Student: A phenylalanine sits at the end of a helix on this target, among the greasy side chains of the binding site. The protein is PTS sugar transporter subunit IIA from Sporolactobacillus.

The target sequence is: MVTLVVATHGNLSEALIHTGKMIFGNMEHVEQVTFNPGEGLENLLAKYTALSSRFDDDGALFLVDLFGGSPYNAASRFVARQPNMDVVTGVNLPMFIEVLGKRLSGGTVEDLVKTAKSSGTEGIKSFRDIFSKQKIANSAKEDEGDALG

The starting design, an 87-residue minibinder, is: MSAEETDARLEKAVKQLVKIVEKNDNEEGDRILERTRRGIEEKVEEAFGSGEISEERYRKYMQDLAYARKKLEERRNRRFFRRLFGR

How do they meet?

Tutor: That residue is the target's Phe24. Binder helices 1 and 2 cover it and reach target Leu104 and Ser105, with salt bridges to target Asp58, Glu28 and Glu98. All structures and binding effects here are computed estimates, still needing experimental confirmation. Each mutant edits the best binder so far, the incumbent, and is compared with it.

Student: Does valine in place of Ile32, with methionine in place of Arg35, improve affinity?

Tutor: Yes, predicted affinity improves, and this becomes the incumbent. Both sit on helix 2. The smaller valine still rests against target Phe24 and Ile97, while methionine gives up the salt bridge to target Glu98. The contacts don't explain the gain.

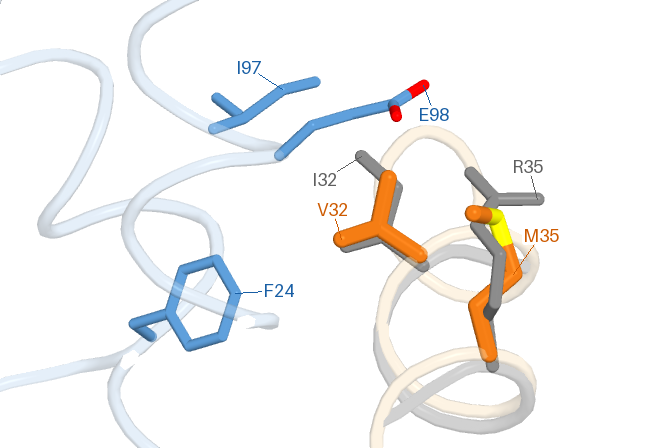
Val32 and Met35 near target Phe24, Ile97 and Glu98, with old side chains gray, new ones orange and target residues blue. Here and below, any dashes link polar atoms that lie close in one sampled model; the text follows the consensus of the predictions, so the two can differ.

Student: Is the effect of leucine in place of Gly29, with methionine in place of Val32, positive, negative or null?

Tutor: Strongly negative, with no reliable binding pose predicted. Gly29 only grazes target Ile23, and Val32 already meets target Phe24 and Ile97, so added bulk may crowd this face of helix 2.

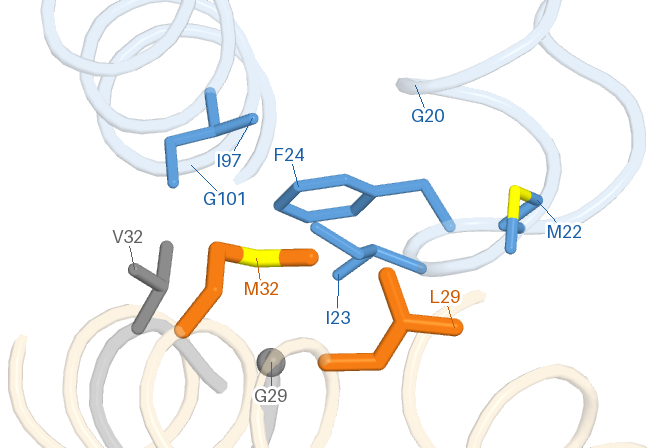
Leu29 and Met32, overlaid on the earlier pose, near target Ile23, Phe24 and Ile97.

Student: True or false: with tyrosine in place of Arg9 and isoleucine in place of Leu33, the binder falls behind the incumbent.

Tutor: True, it is predicted to bind less well. On helix 1, tyrosine trades the salt bridge with target Asp58 for packing and backbone hydrogen bonds around target Gly106. On helix 2, position 33 shifts from target Phe24 to Ile23. The new contacts apparently don't repay the losses.

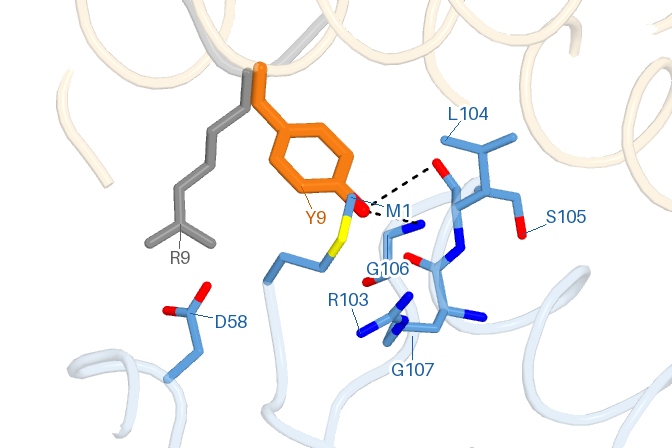
Tyr9 in place of arginine, near target Met1, Asp58 and Gly106.

Student: Is alanine in place of Ile20, with lysine in place of Asn26, likely to hurt?

Tutor: Yes, badly: the prediction finds no convincing complex. In the incumbent, Ile20 on helix 1 covers target Phe24, and the binder's loop residue Asn26 hydrogen-bonds to the backbone of target Met22. Either loss could matter.

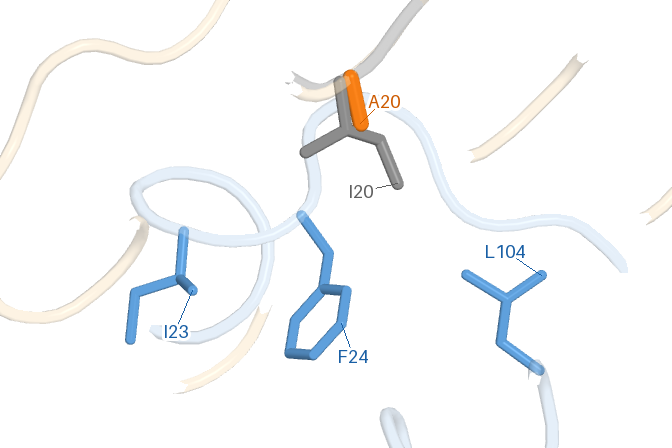
Ala20, overlaid on the earlier pose, near target Ile23, Phe24 and Leu104.

Student: Do methionine in place of Gln16 and leucine in place of Ile20 raise affinity?

Tutor: No, predicted affinity drops sharply, and the pose becomes uncertain. These helix 1 positions normally lie against target Leu104 and Phe24, respectively. Leucine is as greasy as isoleucine but branches differently, so shape may matter, though methionine could equally be responsible.

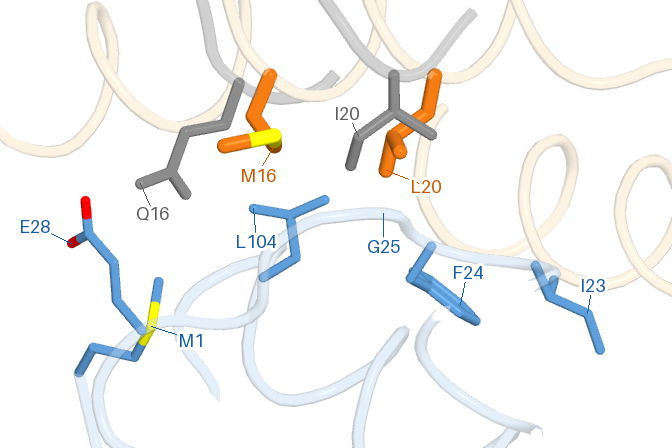
Met16 and Leu20 near target Phe24, Glu28 and Leu104.

Student: Positive, negative or null: arginine in place of both Met35 and Lys43?

Tutor: Positive in the prediction, and both edits are kept. Arg35 restores the salt bridge to target Glu98. Further along helix 2, where lysine hardly reached the target, Arg43 lies against target Ser105 and Gly106 and hydrogen-bonds to the serine's backbone. Its long side chain plausibly suits the exposed carbonyls at a helix end.

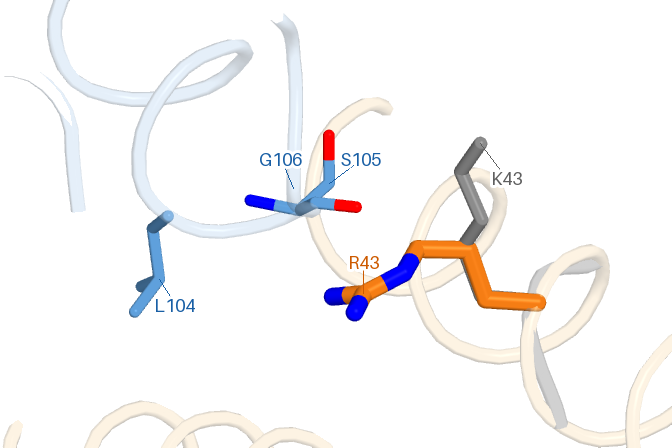
Arg43 in place of lysine, near target Leu104, Ser105 and Gly106.

Student: True or false: binding weakens with glutamine in place of Arg9, arginine in place of Ala13, tryptophan in place of Leu33 and isoleucine in place of Arg35.

Tutor: True, it is predicted to weaken greatly, with no dependable pose. The partners of target Asp58 and Glu98 disappear, while bulk arrives near target Leu104 and Phe24. No single edit can be blamed.

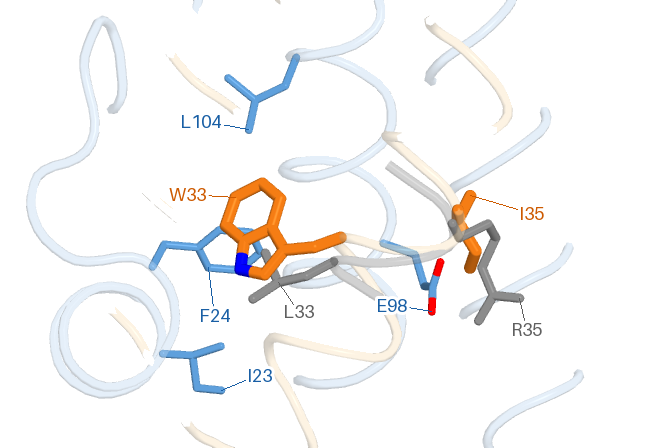
Trp33 and Ile35 near target Ile23, Phe24, Glu98 and Leu104.

Student: Would tryptophan in place of Leu33, with lysine in place of Arg35, hurt the interaction?

Tutor: Yes, it is expected to hurt. Lysine preserves the bridge to target Glu98. Tryptophan leaves target Ile23, touches Phe24 and Leu104, and hydrogen-bonds to the Phe24 backbone. But binder Ile20 loses its hold on that phenylalanine, suggesting the big ring displaces a useful neighbor.

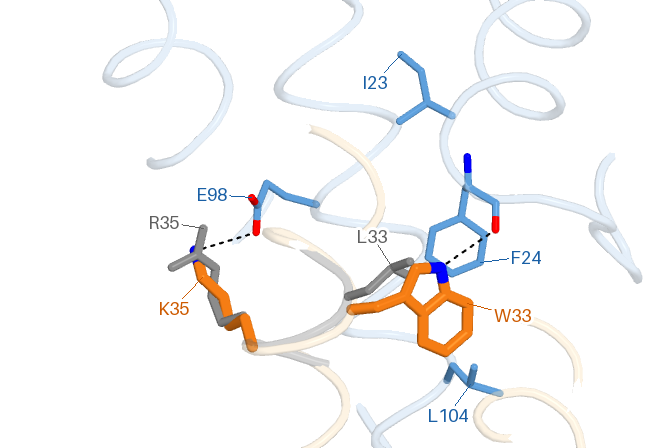
Trp33 and Lys35 near target Phe24, Glu98 and Leu104.

Student: Does lysine in place of Leu33, with histidine in place of Phe81, improve affinity?

Tutor: Yes, computed affinity improves, and both carry forward. Lysine gives up target Ile23 but still lies against Phe24, presumably using its hydrocarbon stem. Nearby, binder Ile20, Asn24 and Asn26 gain contacts. Position 81, on helix 3, has no lasting target contact either way, so its contribution is unclear.

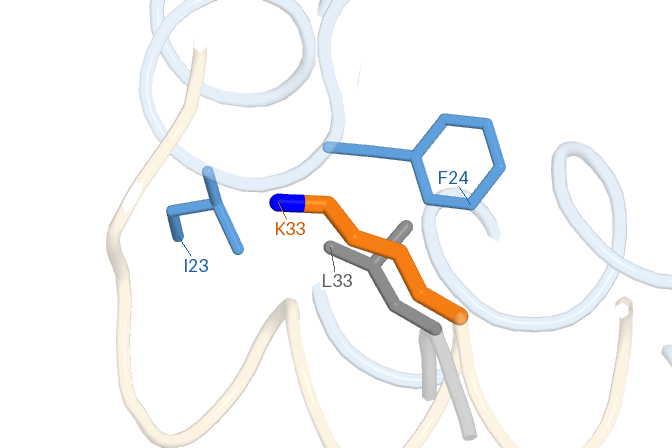
Lys33 in place of leucine, near target Ile23 and Phe24.

Student: Is leucine in place of Arg35, with alanine in place of Arg43, positive, negative or null?

Tutor: Strongly negative, by the prediction. Leucine cannot pair with target Glu98, though binder Arg31 steps in. Alanine is too short for Arg43's hydrogen bond and packing around target Ser105, and binder Thr36 loses its backbone hydrogen bond to target Gly101. Helix 2 seems to loosen.

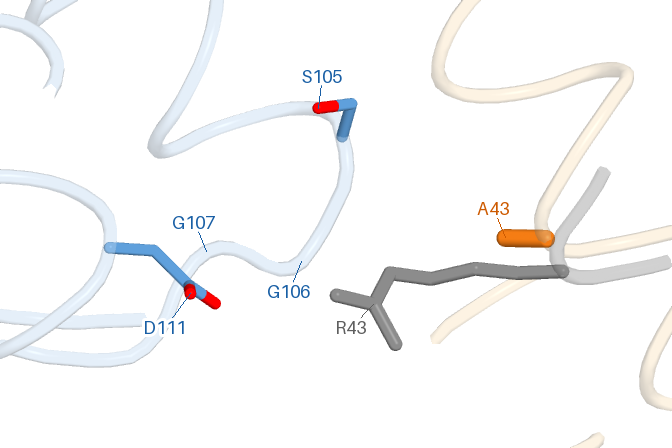
Ala43 in place of arginine, near target Ser105 and Gly106.

Student: True or false: the binder does worse with glutamate in place of Ala13, lysine in place of Ile20, glutamate in place of Gly39 and threonine in place of Ile40.

Tutor: True, predicted binding is far worse, with no settled pose. Charges arrive near target Leu104, Phe24 and Ser105, and position 40 on helix 2 loses greasy bulk against that serine. Lysine may suit Ile20's oily surroundings poorly, but the edits can't be separated.

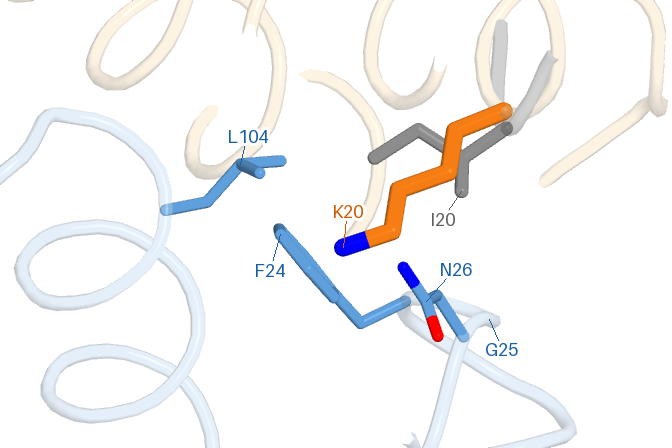
Lys20, overlaid on the earlier pose, near target Phe24, Gly25 and Leu104.

Student: Is alanine in place of Ile20, with glutamate in place of Gly39, likely to hurt?

Tutor: Yes, modelled binding weakens. Where glycine scarcely met the target, glutamate forms a salt bridge with target Lys102 and a hydrogen bond to Ser105. However, alanine keeps target Phe24 while losing Gly25, and binder Arg43 slips off target Gly106. Thinner packing may outweigh the polar gains.

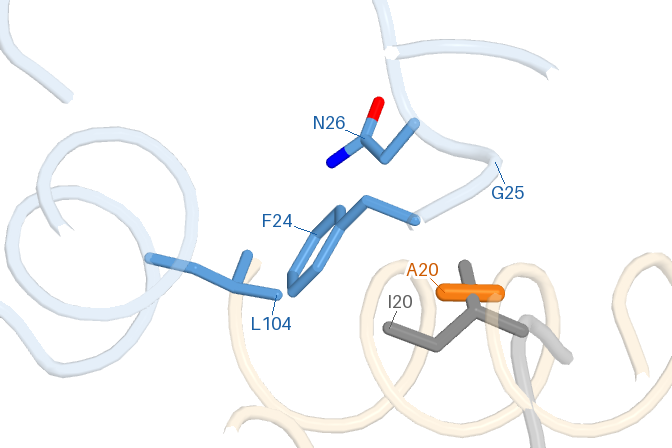
Ala20 in place of isoleucine, near target Phe24 and Gly25.

Student: Does affinity improve with arginine in place of Lys15, threonine in place of Asn24, glutamate in place of Gly39 and leucine in place of Ile40?

Tutor: Yes, predicted affinity rises, giving a new incumbent. Glu39 again engages target Lys102 and Ser105, now with Ile20 intact, which casts suspicion on the previous mutant's alanine. Leu40 keeps the contact with target Ser105. In the binder's loop, Thr24 stays against target Phe24 and Gly25 but drops a backbone hydrogen bond to Lys21. Arg15 has no steady target partner. The credit belongs to the set.

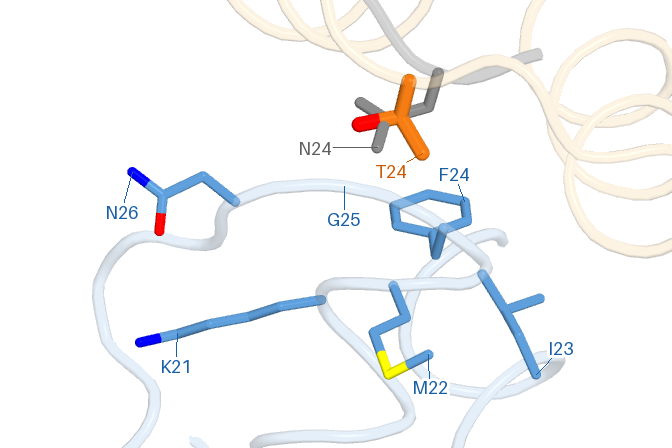
Thr24 in place of asparagine, near target Lys21, Phe24 and Gly25.

Student: Positive, negative or null: phenylalanine in place of Leu40 and aspartate in place of Arg43?

Tutor: The computed effect is strongly negative. Phenylalanine adds target Leu104 to its contact with Ser105, but aspartate loses the hydrogen bond to that serine's backbone. A short acid is probably a poor match for carbonyl oxygens, although the ring may also crowd the site.

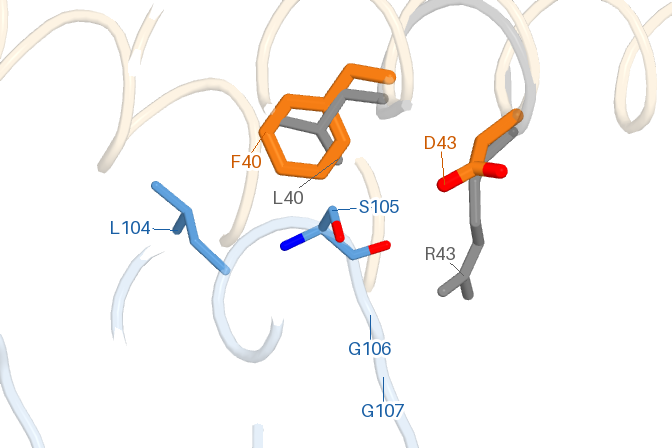
Phe40 and Asp43 near target Leu104, Ser105 and Gly106.

Student: True or false: with valine in place of Gln16 and phenylalanine in place of the binder's Glu28, binding falls off.

Tutor: False; it is predicted to bind better, and both edits stay. Valine gives up a hydrogen bond to the target's Glu28 but touches target Asn26 as well as Leu104. Early in helix 2, where glutamate merely brushed target Ile23, phenylalanine settles onto target Pro94 and Ile97. Covering that nonpolar patch plausibly helps.

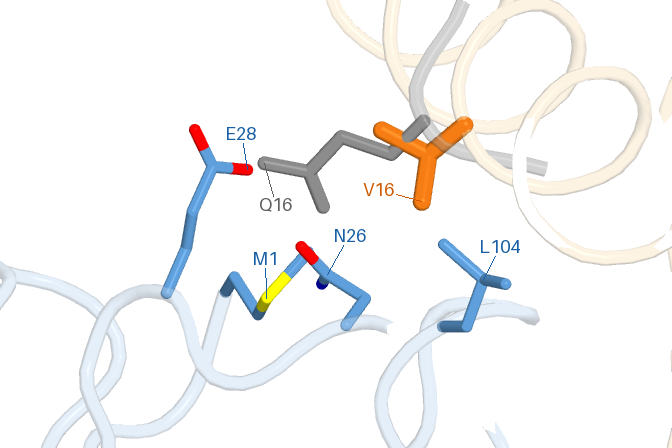
Val16 in place of glutamine, near target Asn26, Glu28 and Leu104.

Student: Would glutamine in place of both Val32 and Arg43 hurt?

Tutor: Yes, it is expected to. Gln32 keeps valine's neighbors, target Phe24, Ile97 and Glu98, but brings a polar amide into a largely greasy spot. Gln43 retains the backbone hydrogen bond to target Ser105 without arginine's packing. Elsewhere, binder Arg9 loses target Asp58, and binder Phe28 loses target Pro94.

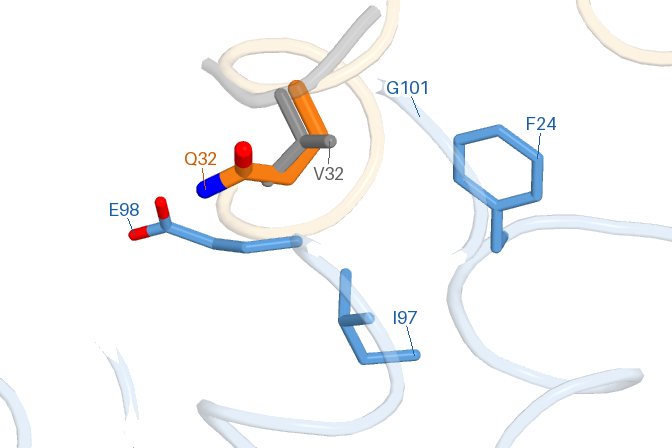
Gln32 in place of valine, near target Phe24, Ile97 and Glu98.

Student: Do leucine in place of Phe28 and glutamine in place of Glu39 improve affinity?

Tutor: No, predicted affinity drops. Leucine fails to reach target Pro94 and Ile97. Glutamine still hydrogen-bonds to target Ser105 but, being neutral, forms no salt bridge with Lys102. Either loss could account for it.

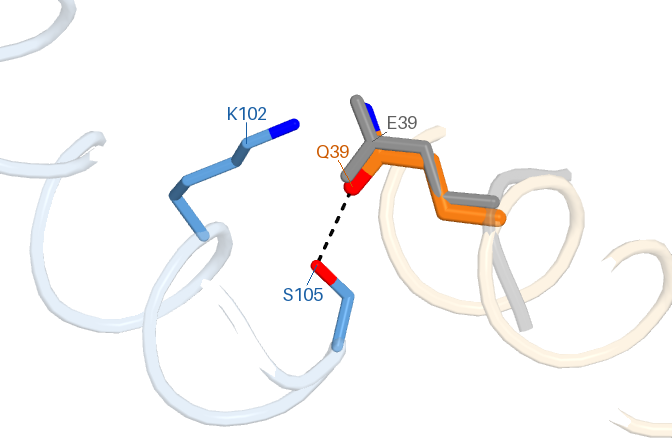
Gln39 in place of glutamate, near target Lys102 and Ser105.

Student: Is isoleucine in place of Arg9, with aspartate in place of Arg35, positive, negative or null?

Tutor: Strongly negative, as modelled. Isoleucine abandons target Asp58, and aspartate puts a negative charge beside target Glu98. An earlier mutant improved despite a neutral methionine at 35, so repulsion may cost more than simply losing that bridge, though the Arg9 edit confounds this.

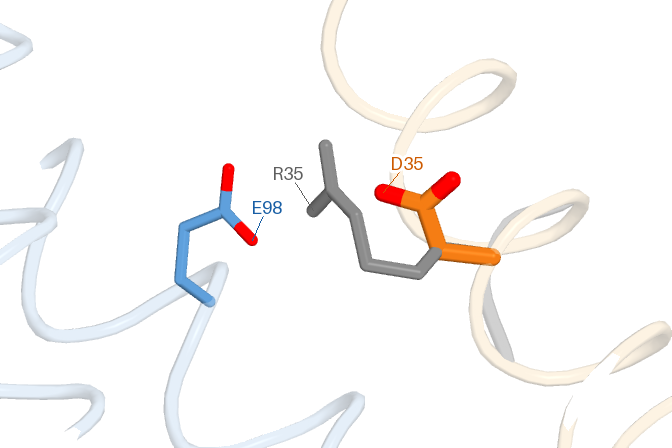
Asp35 in place of arginine, near target Glu98.

Student: Which design is best overall?

Tutor: The incumbent that gained Val16 and Phe28. It is predicted to bind far better than the start, with a confidently modelled interface.

Its sequence is: MSAEETDARLEKAVRVLVKIVEKTDNEFGDRVKERTRRELEERVEEAFGSGEISEERYRKYMQDLAYARKKLEERRNRRFHRRLFGR

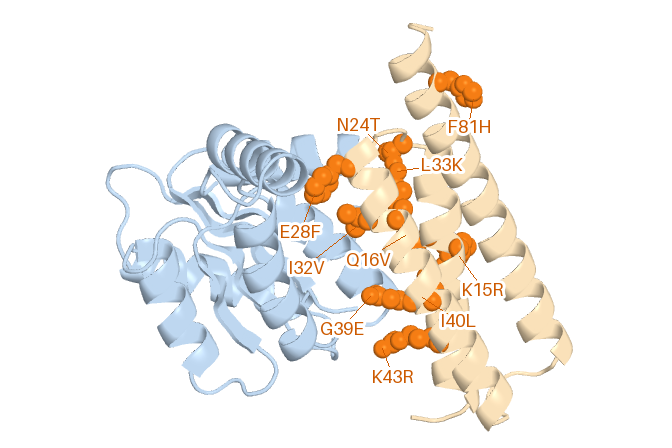
The final complex, with the target pale blue, the binder pale orange and side chains that differ from the start as orange spheres.

Student: So what does this target want from a binder?

Tutor: The predictions favor close nonpolar packing around target Phe24, from binder Ile20, a compact Val32, Thr24 and the stem of Lys33. Beside these, they favor an aromatic ring at binder position 28 over target Pro94 and Ile97, with Val16, Thr36 and Leu40 along target Leu104 and Ser105.

Around that core they favor matched polar partners: binder Arg9 for target Asp58, Arg35 for target Glu98, Glu39 for target Lys102 and Ser105, and Arg43 for the Ser105 backbone.

They disfavor replacing binder Ile20 or Arg9, adding bulk at 29 or 32, tryptophan at 33, shortening 43, and acid at 35. Since every mutant combines edits, these preferences remain inferences.